The surface this antibody Fv covers has two parts: a helical face that mixes hydrophobic and polar side chains, and a neighbouring patch of strands and loops carrying both charges. It belongs to a DUF721 domain-containing protein from Acidobacteriaceae. All structures and binding effects described here are computed, and none has been measured.

Target: MQNMRDILRGSLGRSLRELPDEDRLAAAWPVACGAALAGHGEVLHLDAERVLHVRVAGSEWMKQFLHMRSALANDLARIAAVRFNGIHFEEREVCGHGLARHPQNPRRSKR

Starting design: VH: QVQLQQSGAELMKPGASVKISCKATGYIFTSYAMAWVKQRPGHGLEWIGEIWAPYDYINYNEKFKGKATFTADTSSNTAYMQLSSLTSEDSAVYYCARHTKTPNIIDYWGQGTTLTVSS VL: DIQMTQTTSSLSASLGDRVTISCRASQDGGLGLNWYQQKPDGTVKLLIYYASRLQSGVPSRFSGSGSGTDYSLTISNLEQEDIATYFCQQFGITPLTFGGGTKLEIK

Predicted starting complex, target first:
Amino acid sequence: MQNMRDILRGSLGRSLRELPDEDRLAAAWPVACGAALAGHGEVLHLDAERVLHVRVAGSEWMKQFLHMRSALANDLARIAAVRFNGIHFEEREVCGHGLARHPQNPRRSKR
Amino acid sequence: QVQLQQSGAELMKPGASVKISCKATGYIFTSYAMAWVKQRPGHGLEWIGEIWAPYDYINYNEKFKGKATFTADTSSNTAYMQLSSLTSEDSAVYYCARHTKTPNIIDYWGQGTTLTVSS
Amino acid sequence: DIQMTQTTSSLSASLGDRVTISCRASQDGGLGLNWYQQKPDGTVKLLIYYASRLQSGVPSRFSGSGSGTDYSLTISNLEQEDIATYFCQQFGITPLTFGGGTKLEIK
Repeated sequence: MQNMRDILRGSLGRSLRELPDEDRLAAAWPVACGAALAGHGEVLHLDAERVLHVRVAGSEWMKQFLHMRSALANDLARIAAVRFNGIHFEEREVCGHGLARHPQNPRRSKR
Repeated sequence: QVQLQQSGAELMKPGASVKISCKATGYIFTSYAMAWVKQRPGHGLEWIGEIWAPYDYINYNEKFKGKATFTADTSSNTAYMQLSSLTSEDSAVYYCARHTKTPNIIDYWGQGTTLTVSS
Repeated sequence: DIQMTQTTSSLSASLGDRVTISCRASQDGGLGLNWYQQKPDGTVKLLIYYASRLQSGVPSRFSGSGSGTDYSLTISNLEQEDIATYFCQQFGITPLTFGGGTKLEIK
């Protein structure tokens, strides 16, 4: 499978080190989690306080990610070469209606 | 406004158990983790651990495993800490404090519960 | 565990002074550091989070700085209400750990 960094570099003509910190952290997410966990969390954004927001696919996955939070944050920082203040896990937005109906996904409005 | 109201001071004998309560008002209890902190003169503040009840998530400082047990009642918005097999080293002020949704911040503290263990 | 050291255990200063309280971590936790104020009656409040962010409702005469292993809290224009003990707290690695505290008194 072709490396995403290689695709971005070849297609856009940019250095990967020019990516915003948020994009570098998002690219690191599947590497830090591994294949089994990566699909159960979705990087939403890096906020102004430098906290990475990740949506989690259910309460059983929430418990597992919470136990791993410190290790994941450290691995993400190392892999992405980005200092940040940690990970906020959220199961879903307070208003369940919008999420359940393919809402205008809050993560899209921030990315 | 966020408020954490703890149960009152306790005077206990060695070997007994005690349960300290922390009632939360002014926010959605299940949306935040609750921390417990011990303060003794000369030993500063010690993080005992945290609980986030909806997820059955409990993380104890290894130093307090077997000493402290966390529970919560989401219908009454109350967190509990039980201390077992009390000794004089358990004499301290104990705080509950709210972890924010953002990681590793404790923003609101209870008033403290003084525990005295004497023979 | 990350050990937090506040080498100054008590400090005496005059109203209107600027004071700086230092905090050192035994290792870089990778994330950051918070500051708390404990009043003589035992009331505890968050002052500064993430090393330099001011908590809502905290007067602007409080500020935080530092990174890695060395951090400081600065209080400018001391007021009577600033009589308290100040604690730093690291959060990069569990267990969360606190400094020993710096008790501030005003003459």

Binder residues carry H: or L: for the heavy or light chain, and target residues have no prefix. Numbering is sequential along each chain and follows no antibody scheme. Each mutant is built from and compared with the incumbent, the best design so far.

## Mutant 1: CDR-H2, CDR-L1 and CDR-L2

H:W52R/L:G30Q/L:R53Y gives a large predicted loss. In the starting design, H:W52 rests on M62 and L66, L:G30 grazes R83 and F84, and L:R53 lies against E49 while hydrogen-bonding to the A48 backbone. The mutant cannot be placed reliably. A charge on the hydrophobic patch is a plausible cause, but no change is isolated.

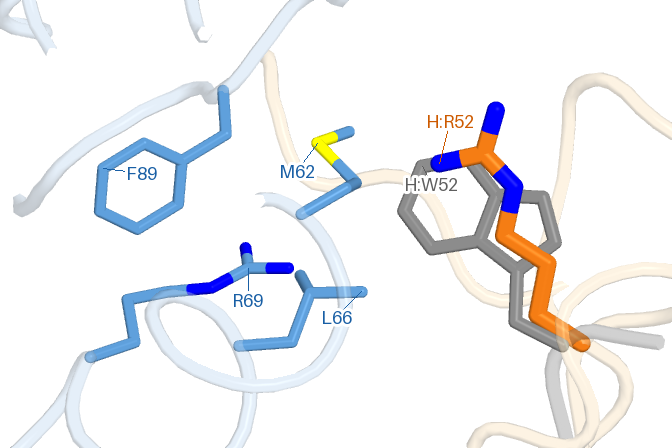
H:W52R overlaid on the earlier pose near M62 and L66, with the old side chain gray, the new one orange and target residues blue. Each close-up shows one of several predicted models, with close polar atoms joined by dashes; only those that persist from model to model count as bonds in the text.

## Mutant 2: CDR-H2, CDR-L2 and CDR-L3

With H:W52G/L:R53F/L:I93V, the modelled interaction gets much weaker. No dependable pose emerges. L:I93 only brushes S70, so suspicion falls on removing the tryptophan's packing or the arginine's hydrogen bond.

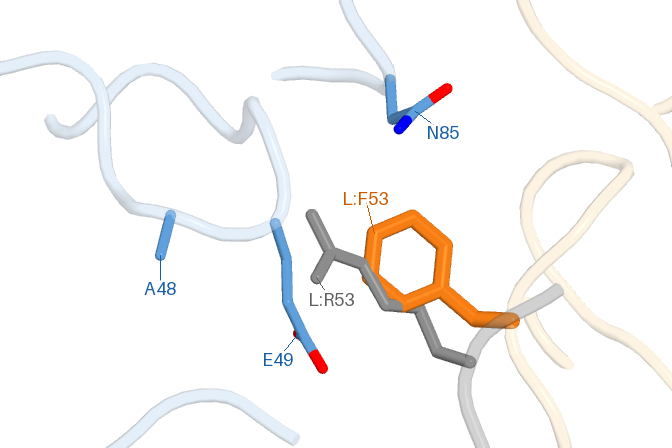
L:R53F beside A48, E49 and N85.

## Mutant 3: around E49 and N85

L:L31I/L:Y49F/L:Y50G is expected to hurt. Isoleucine keeps the leucine's contact with N85. Phenylalanine still touches E49 but lacks the hydroxyl to bond with it, and glycine gives up the packing of L:Y50 on E49, V51 and N85. Either tyrosine change could be responsible.

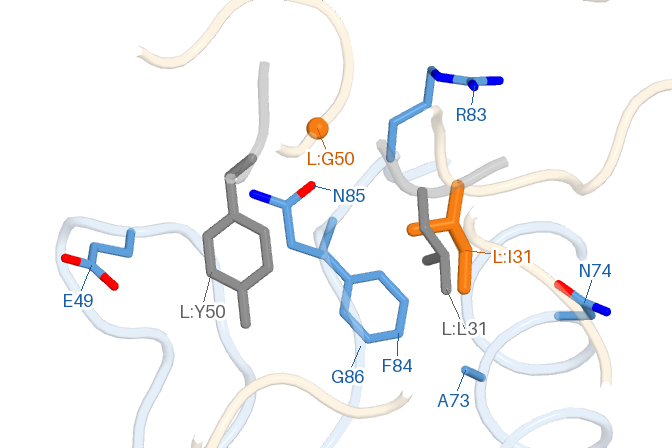
L:L31I and L:Y50G with E49, R83, F84 and N85.

## Mutant 4: glycine in CDR-L1

L:L31G alone brings a large predicted loss. Packing on N85 dwindles to a graze. Farther away, the H:D56 backbone loses its hydrogen bond to K63, while H:T102 gains contact with V51. The leucine may help seat this version of the binder.

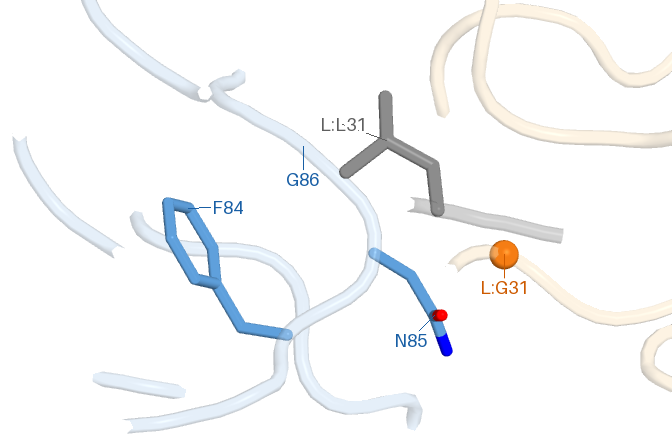
L:L31G next to F84, N85 and G86.

## Mutant 5: CDR-H2 and both third loops

H:W52F/H:T102R/L:G92L makes the modelled interaction stronger and becomes the incumbent. H:F52 retains L66 but lets go of M62. Where threonine only skims V51 and H88, H:R102 forms a salt bridge with E49. L:L92 trades a backbone hydrogen bond to S70 for faint contact with S70 and N74, and L:L31 gains packing on R83 and F84. The new charge pair may contribute, though the credit belongs to the set.

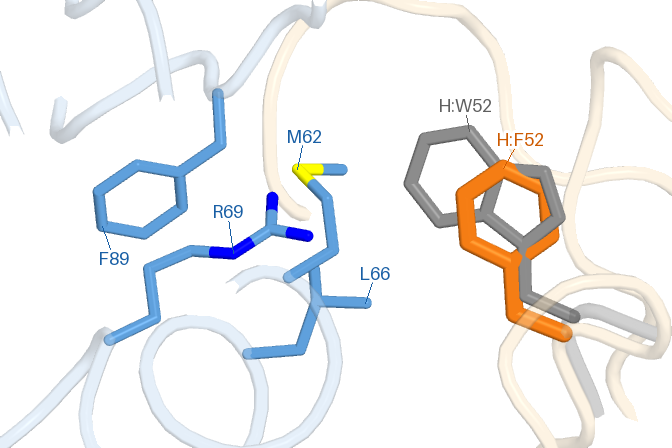
H:W52F with M62, L66, R69 and F89.

## Mutant 6: proline in CDR-H3

H:R102P is expected to hurt badly. Contact with V51 replaces the E49 salt bridge, and packing disappears between H:F52 and L66, H:P103 and V51, and L:L31 and R83. Besides removing a charge, a second consecutive proline probably constrains the loop unfavorably.

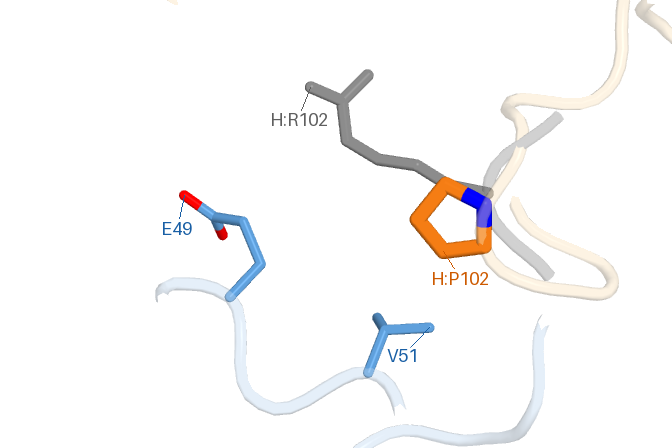
H:R102P near E49 and V51.

## Mutant 7: tyrosine in CDR-L2

L:R53Y leaves the modelled interaction about the same and is not kept. Tyrosine still lies against E49 but drops the bond to the A48 backbone. That bond seems dispensable here, which suggests that the other changes are the trouble in mutant 1.

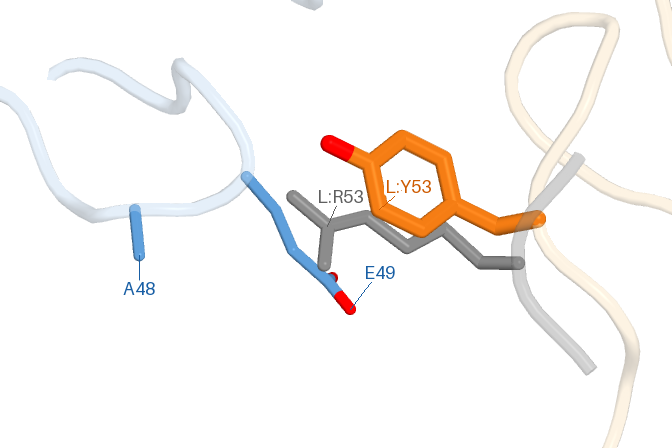
L:R53Y beside A48 and E49.

## Mutant 8: aspartate in CDR-L1

L:G32D produces a large predicted loss. The glycine just reaches N85, and the mutant has no trustworthy pose. There may be too little room for a side chain, especially a charged one that must shed water.

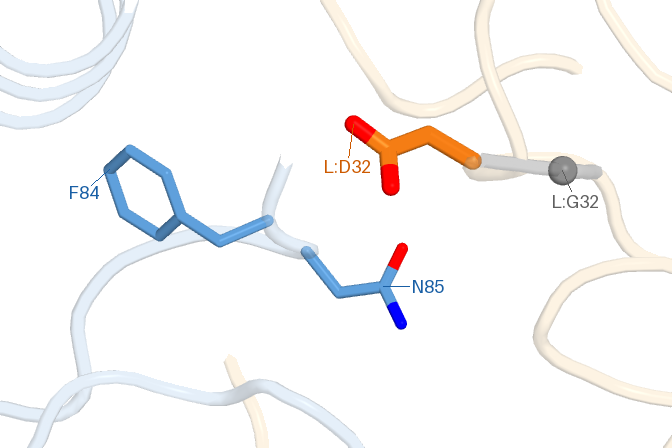
L:G32D overlaid on the earlier pose, with F84 and N85.

## Mutant 9: opposite R83

L:D28Q/L:L31R greatly weakens the modelled interaction. The salt bridge from L:D28 to R83 goes, as does the leucine's packing on R83 and F84, and neither replacement finds a lasting contact. Removing an acid and adding a base probably suits this arginine-bearing loop poorly.

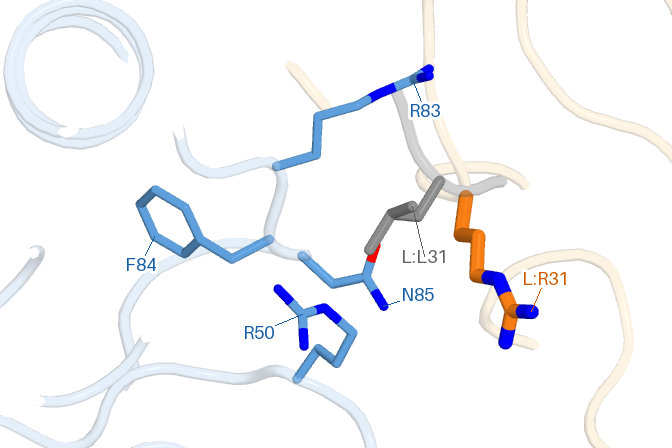
L:L31R with the target's R50, R83, F84 and N85.

## Mutant 10: glutamate in CDR-H1

H:A33E is a predicted gain and is carried forward. Alanine makes no lasting contact, whereas glutamate reaches R69 and forms a salt bridge. H:E50 now pairs with R69 too, and H:N104 bonds to the N85 backbone, although H:K101 loses its packing on H88. Arginine can engage two carboxylates at once, which likely explains the benefit.

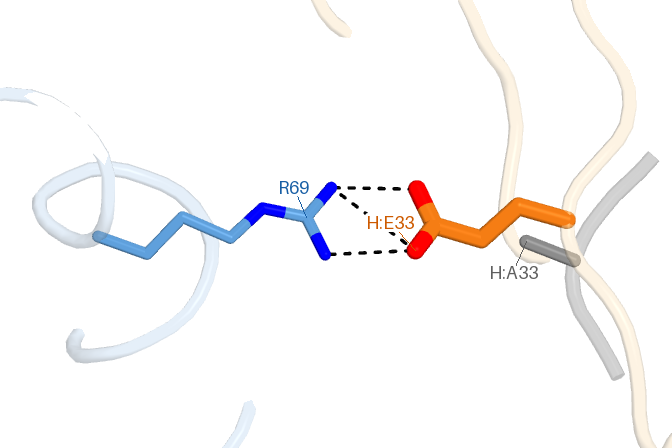
H:A33E and the target's R69.

## Mutant 11: CDR-H3 and CDR-L1

H:K101T/L:L31G is expected to help, and both changes join the incumbent. H:T101 hydrogen-bonds to H88, which lysine does through its backbone. L:G31 exchanges the leucine's packing on F84 and N85 for a backbone hydrogen bond to R83, and L:G30 gains a backbone-to-backbone bond with F84.

Glycine may let the two loops approach closely. Since the same change is a large predicted loss in mutant 4, its effect appears to depend on the threonine or on the changes adopted in between.

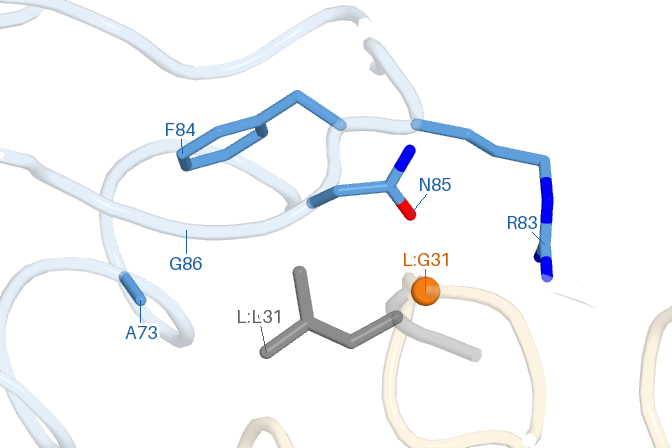
L:L31G with R83, F84, N85 and G86.

## Mutant 12: lysine in CDR-L1

With L:G32K, the modelled interaction gets weaker. Glycine's backbone bond to N85 gives way to packing on N85 and a bond to the F84 backbone. The binder shifts, breaking the links from H:N104 to N85, L:D28 to R83 and L:G30 to F84. Both charges fare poorly here, so crowding is a reasonable inference.

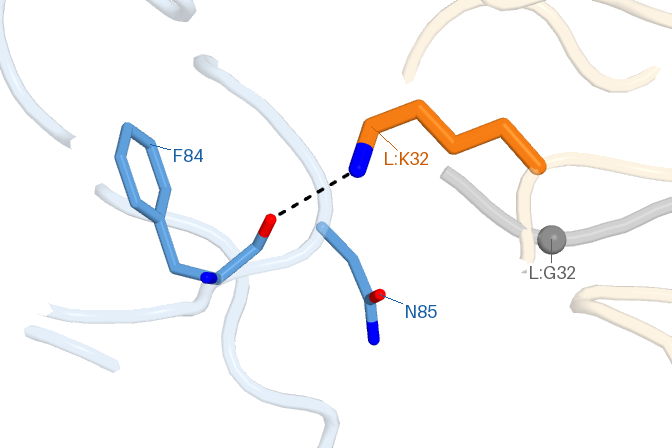
L:G32K near F84 and N85, with the old binder overlaid on the new pose.

## Mutant 13: along the helical face

H:Y55P/H:Y57F/L:L92R is a large predicted loss. In the incumbent, H:Y55 covers S59, M62 and L66 and hydrogen-bonds to E91, H:Y57 rests on L66 and H67, and L:L92 meets A73. The mutant finds no convincing placement. Proline is a natural suspect because it removes a ring and restricts the backbone, but it is not tested alone.

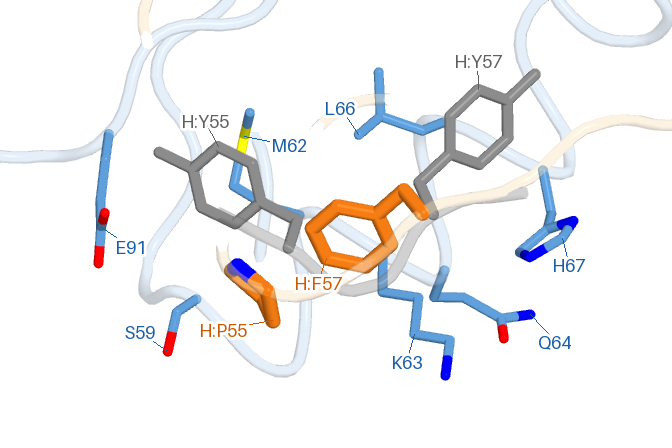
H:Y55P and H:Y57F overlaid on the earlier pose, with S59, M62, L66, H67 and E91.

## Mutant 14: CDR-H3, CDR-L1 and CDR-L3

H:H99G/L:G30S/L:T94L is predicted to be roughly neutral, so the incumbent stays. H:G99 gives up only a faint touch on R69. L:S30 keeps the F84 backbone bond and adds contacts with A73 and N74, while L:L94 preserves the packing and backbone bond to S70. Elsewhere, the L:L92 backbone bonds to N74, and L:R53 loses a salt bridge with E49. These effects may cancel.

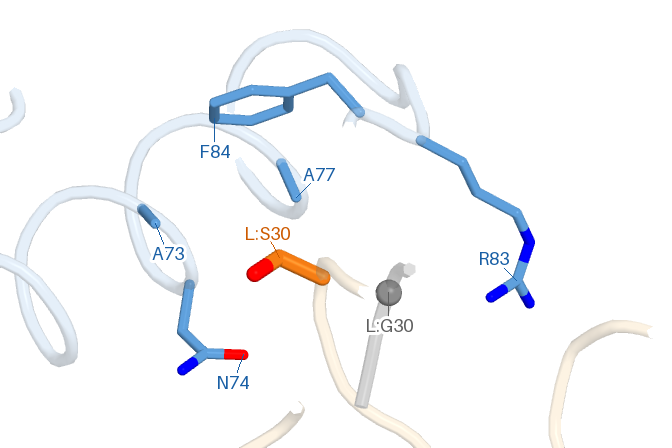
L:G30S with A73, N74, R83 and F84.

## Mutant 15: both third loops

H:N104G/L:L96R is expected to hurt. Glycine removes the bond to the N85 backbone, and arginine, replacing a leucine with no stable contact, puts positive charge near R69. L:G30 also loses F84, and L:F91 loses N85. A new salt bridge from H:D56 to K63 and a backbone bond from L:L92 to S70 apparently fail to compensate.

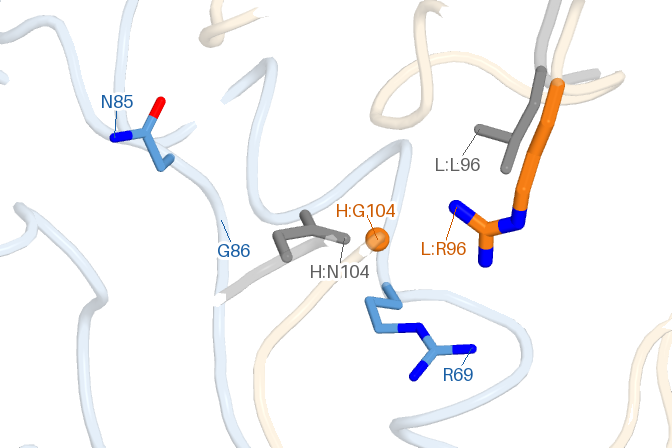
H:N104G and L:L96R with R69, N85 and G86.

## Mutant 16: CDR-H2 and CDR-L3

H:Y55L/H:I58L/L:F91A makes the modelled interaction far weaker. H:L55 keeps S59 and M62 and adds a backbone bond to K63, but misses L66 and E91. H:L58 grazes H67 as isoleucine does, and L:A91 no longer reaches N85. The binder moves, bringing L:I93 onto S70 but separating H:N104 from N85, L:G30 from F84 and L:Y50 from E49. Either missing ring could be the cause.

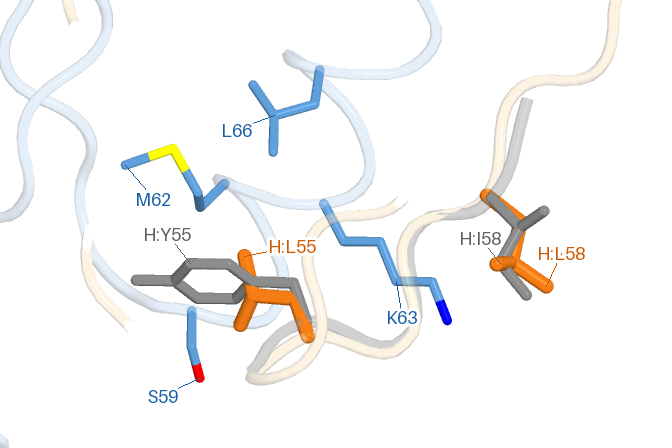
H:Y55L and H:I58L near S59, M62, K63 and L66, with the old binder overlaid on the new pose.

## Mutant 17: the light-chain framework

L:Y49E leads to a large predicted loss. Tyrosine packs against and hydrogen-bonds to the target's E49, whereas glutamate holds no contact, probably because the two acids repel. The pose changes, and H:N104, L:G30 and L:F91 lose their contacts along F84 and N85.

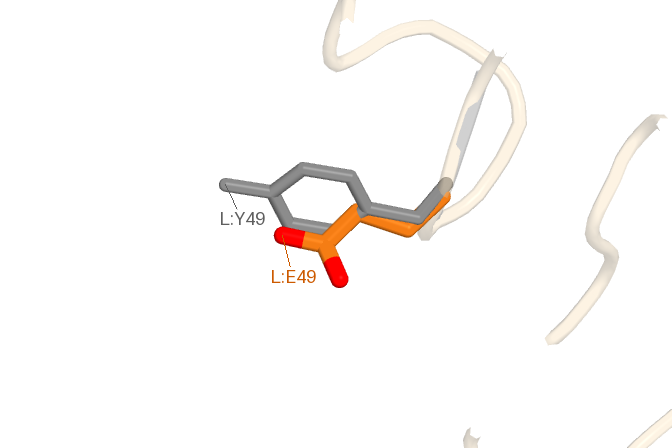
L:Y49E with the old binder overlaid on the new pose and no target residue near enough to draw.

## Mutant 18: charges in CDR-H2

H:Y55K/H:Y57E is expected to hurt severely. Both tyrosines sit on the helix around L66, and without them no reliable complex is obtained. Charged side chains are presumably poor substitutes for rings on this partly hydrophobic surface.

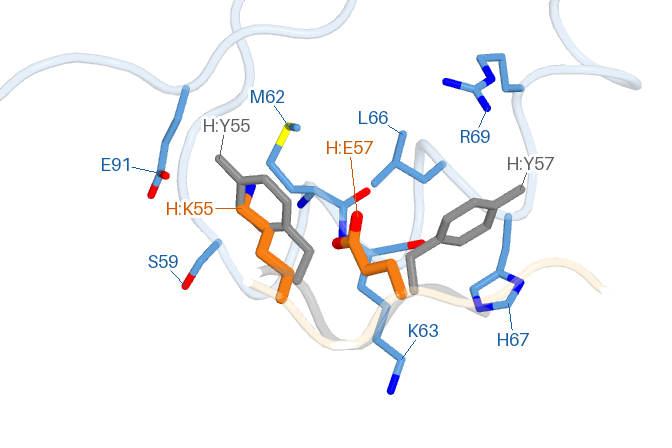
H:Y55K and H:Y57E overlaid on the earlier pose, with M62, K63, L66, H67 and E91.

## What this target wants

The best design is mutant 11, which carries H:A33E/H:W52F/H:K101T/H:T102R/L:L31G/L:G92L and shows a large predicted gain over the start.

Final design: VH: QVQLQQSGAELMKPGASVKISCKATGYIFTSYEMAWVKQRPGHGLEWIGEIFAPYDYINYNEKFKGKATFTADTSSNTAYMQLSSLTSEDSAVYYCARHTTRPNIIDYWGQGTTLTVSS VL: DIQMTQTTSSLSASLGDRVTISCRASQDGGGGLNWYQQKPDGTVKLLIYYASRLQSGVPSRFSGSGSGTDYSLTISNLEQEDIATYFCQQFLITPLTFGGGTKLEIK

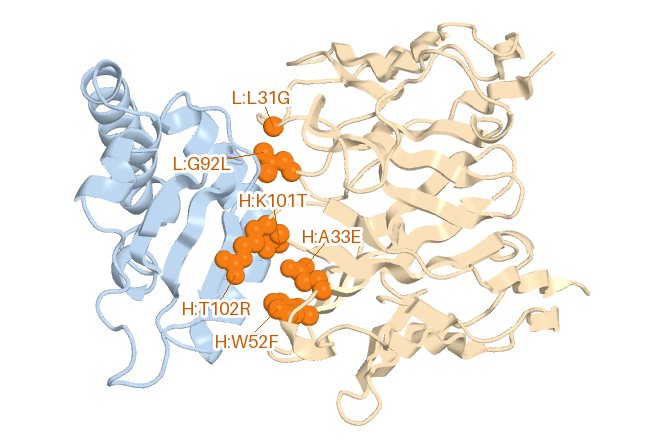
The final complex, with the target pale blue, the binder pale orange and side chains that differ from the start as orange spheres.

On the helical face, the predictions favor aromatic rings around L66: H:F52, H:Y55 and H:Y57. Every mutant that replaces one with a non-aromatic residue is a large predicted loss, though always alongside other changes. R69 is best met by acids, H:E33 with H:E50, and added positive charge nearby looks unhelpful.

Along R83 to N85, the predictions favor an acid at L:D28 and backbone hydrogen bonds from L:G30, L:G31 and L:G32, supported by the amide of H:N104 and the ring of L:F91. Serine appears tolerated in place of L:G30, while the value of L:G31 depends on context. Around E49, they favor the tyrosines L:Y49 and L:Y50, with more latitude at L:R53. In CDR-H3, polar H:T101 bonds to H88, and H:R102, which first pairs with E49, ends up resting on H88.

The clearest things to avoid, each a predicted loss on its own, are an acid replacing L:Y49, proline replacing H:R102, and either charge replacing L:G32.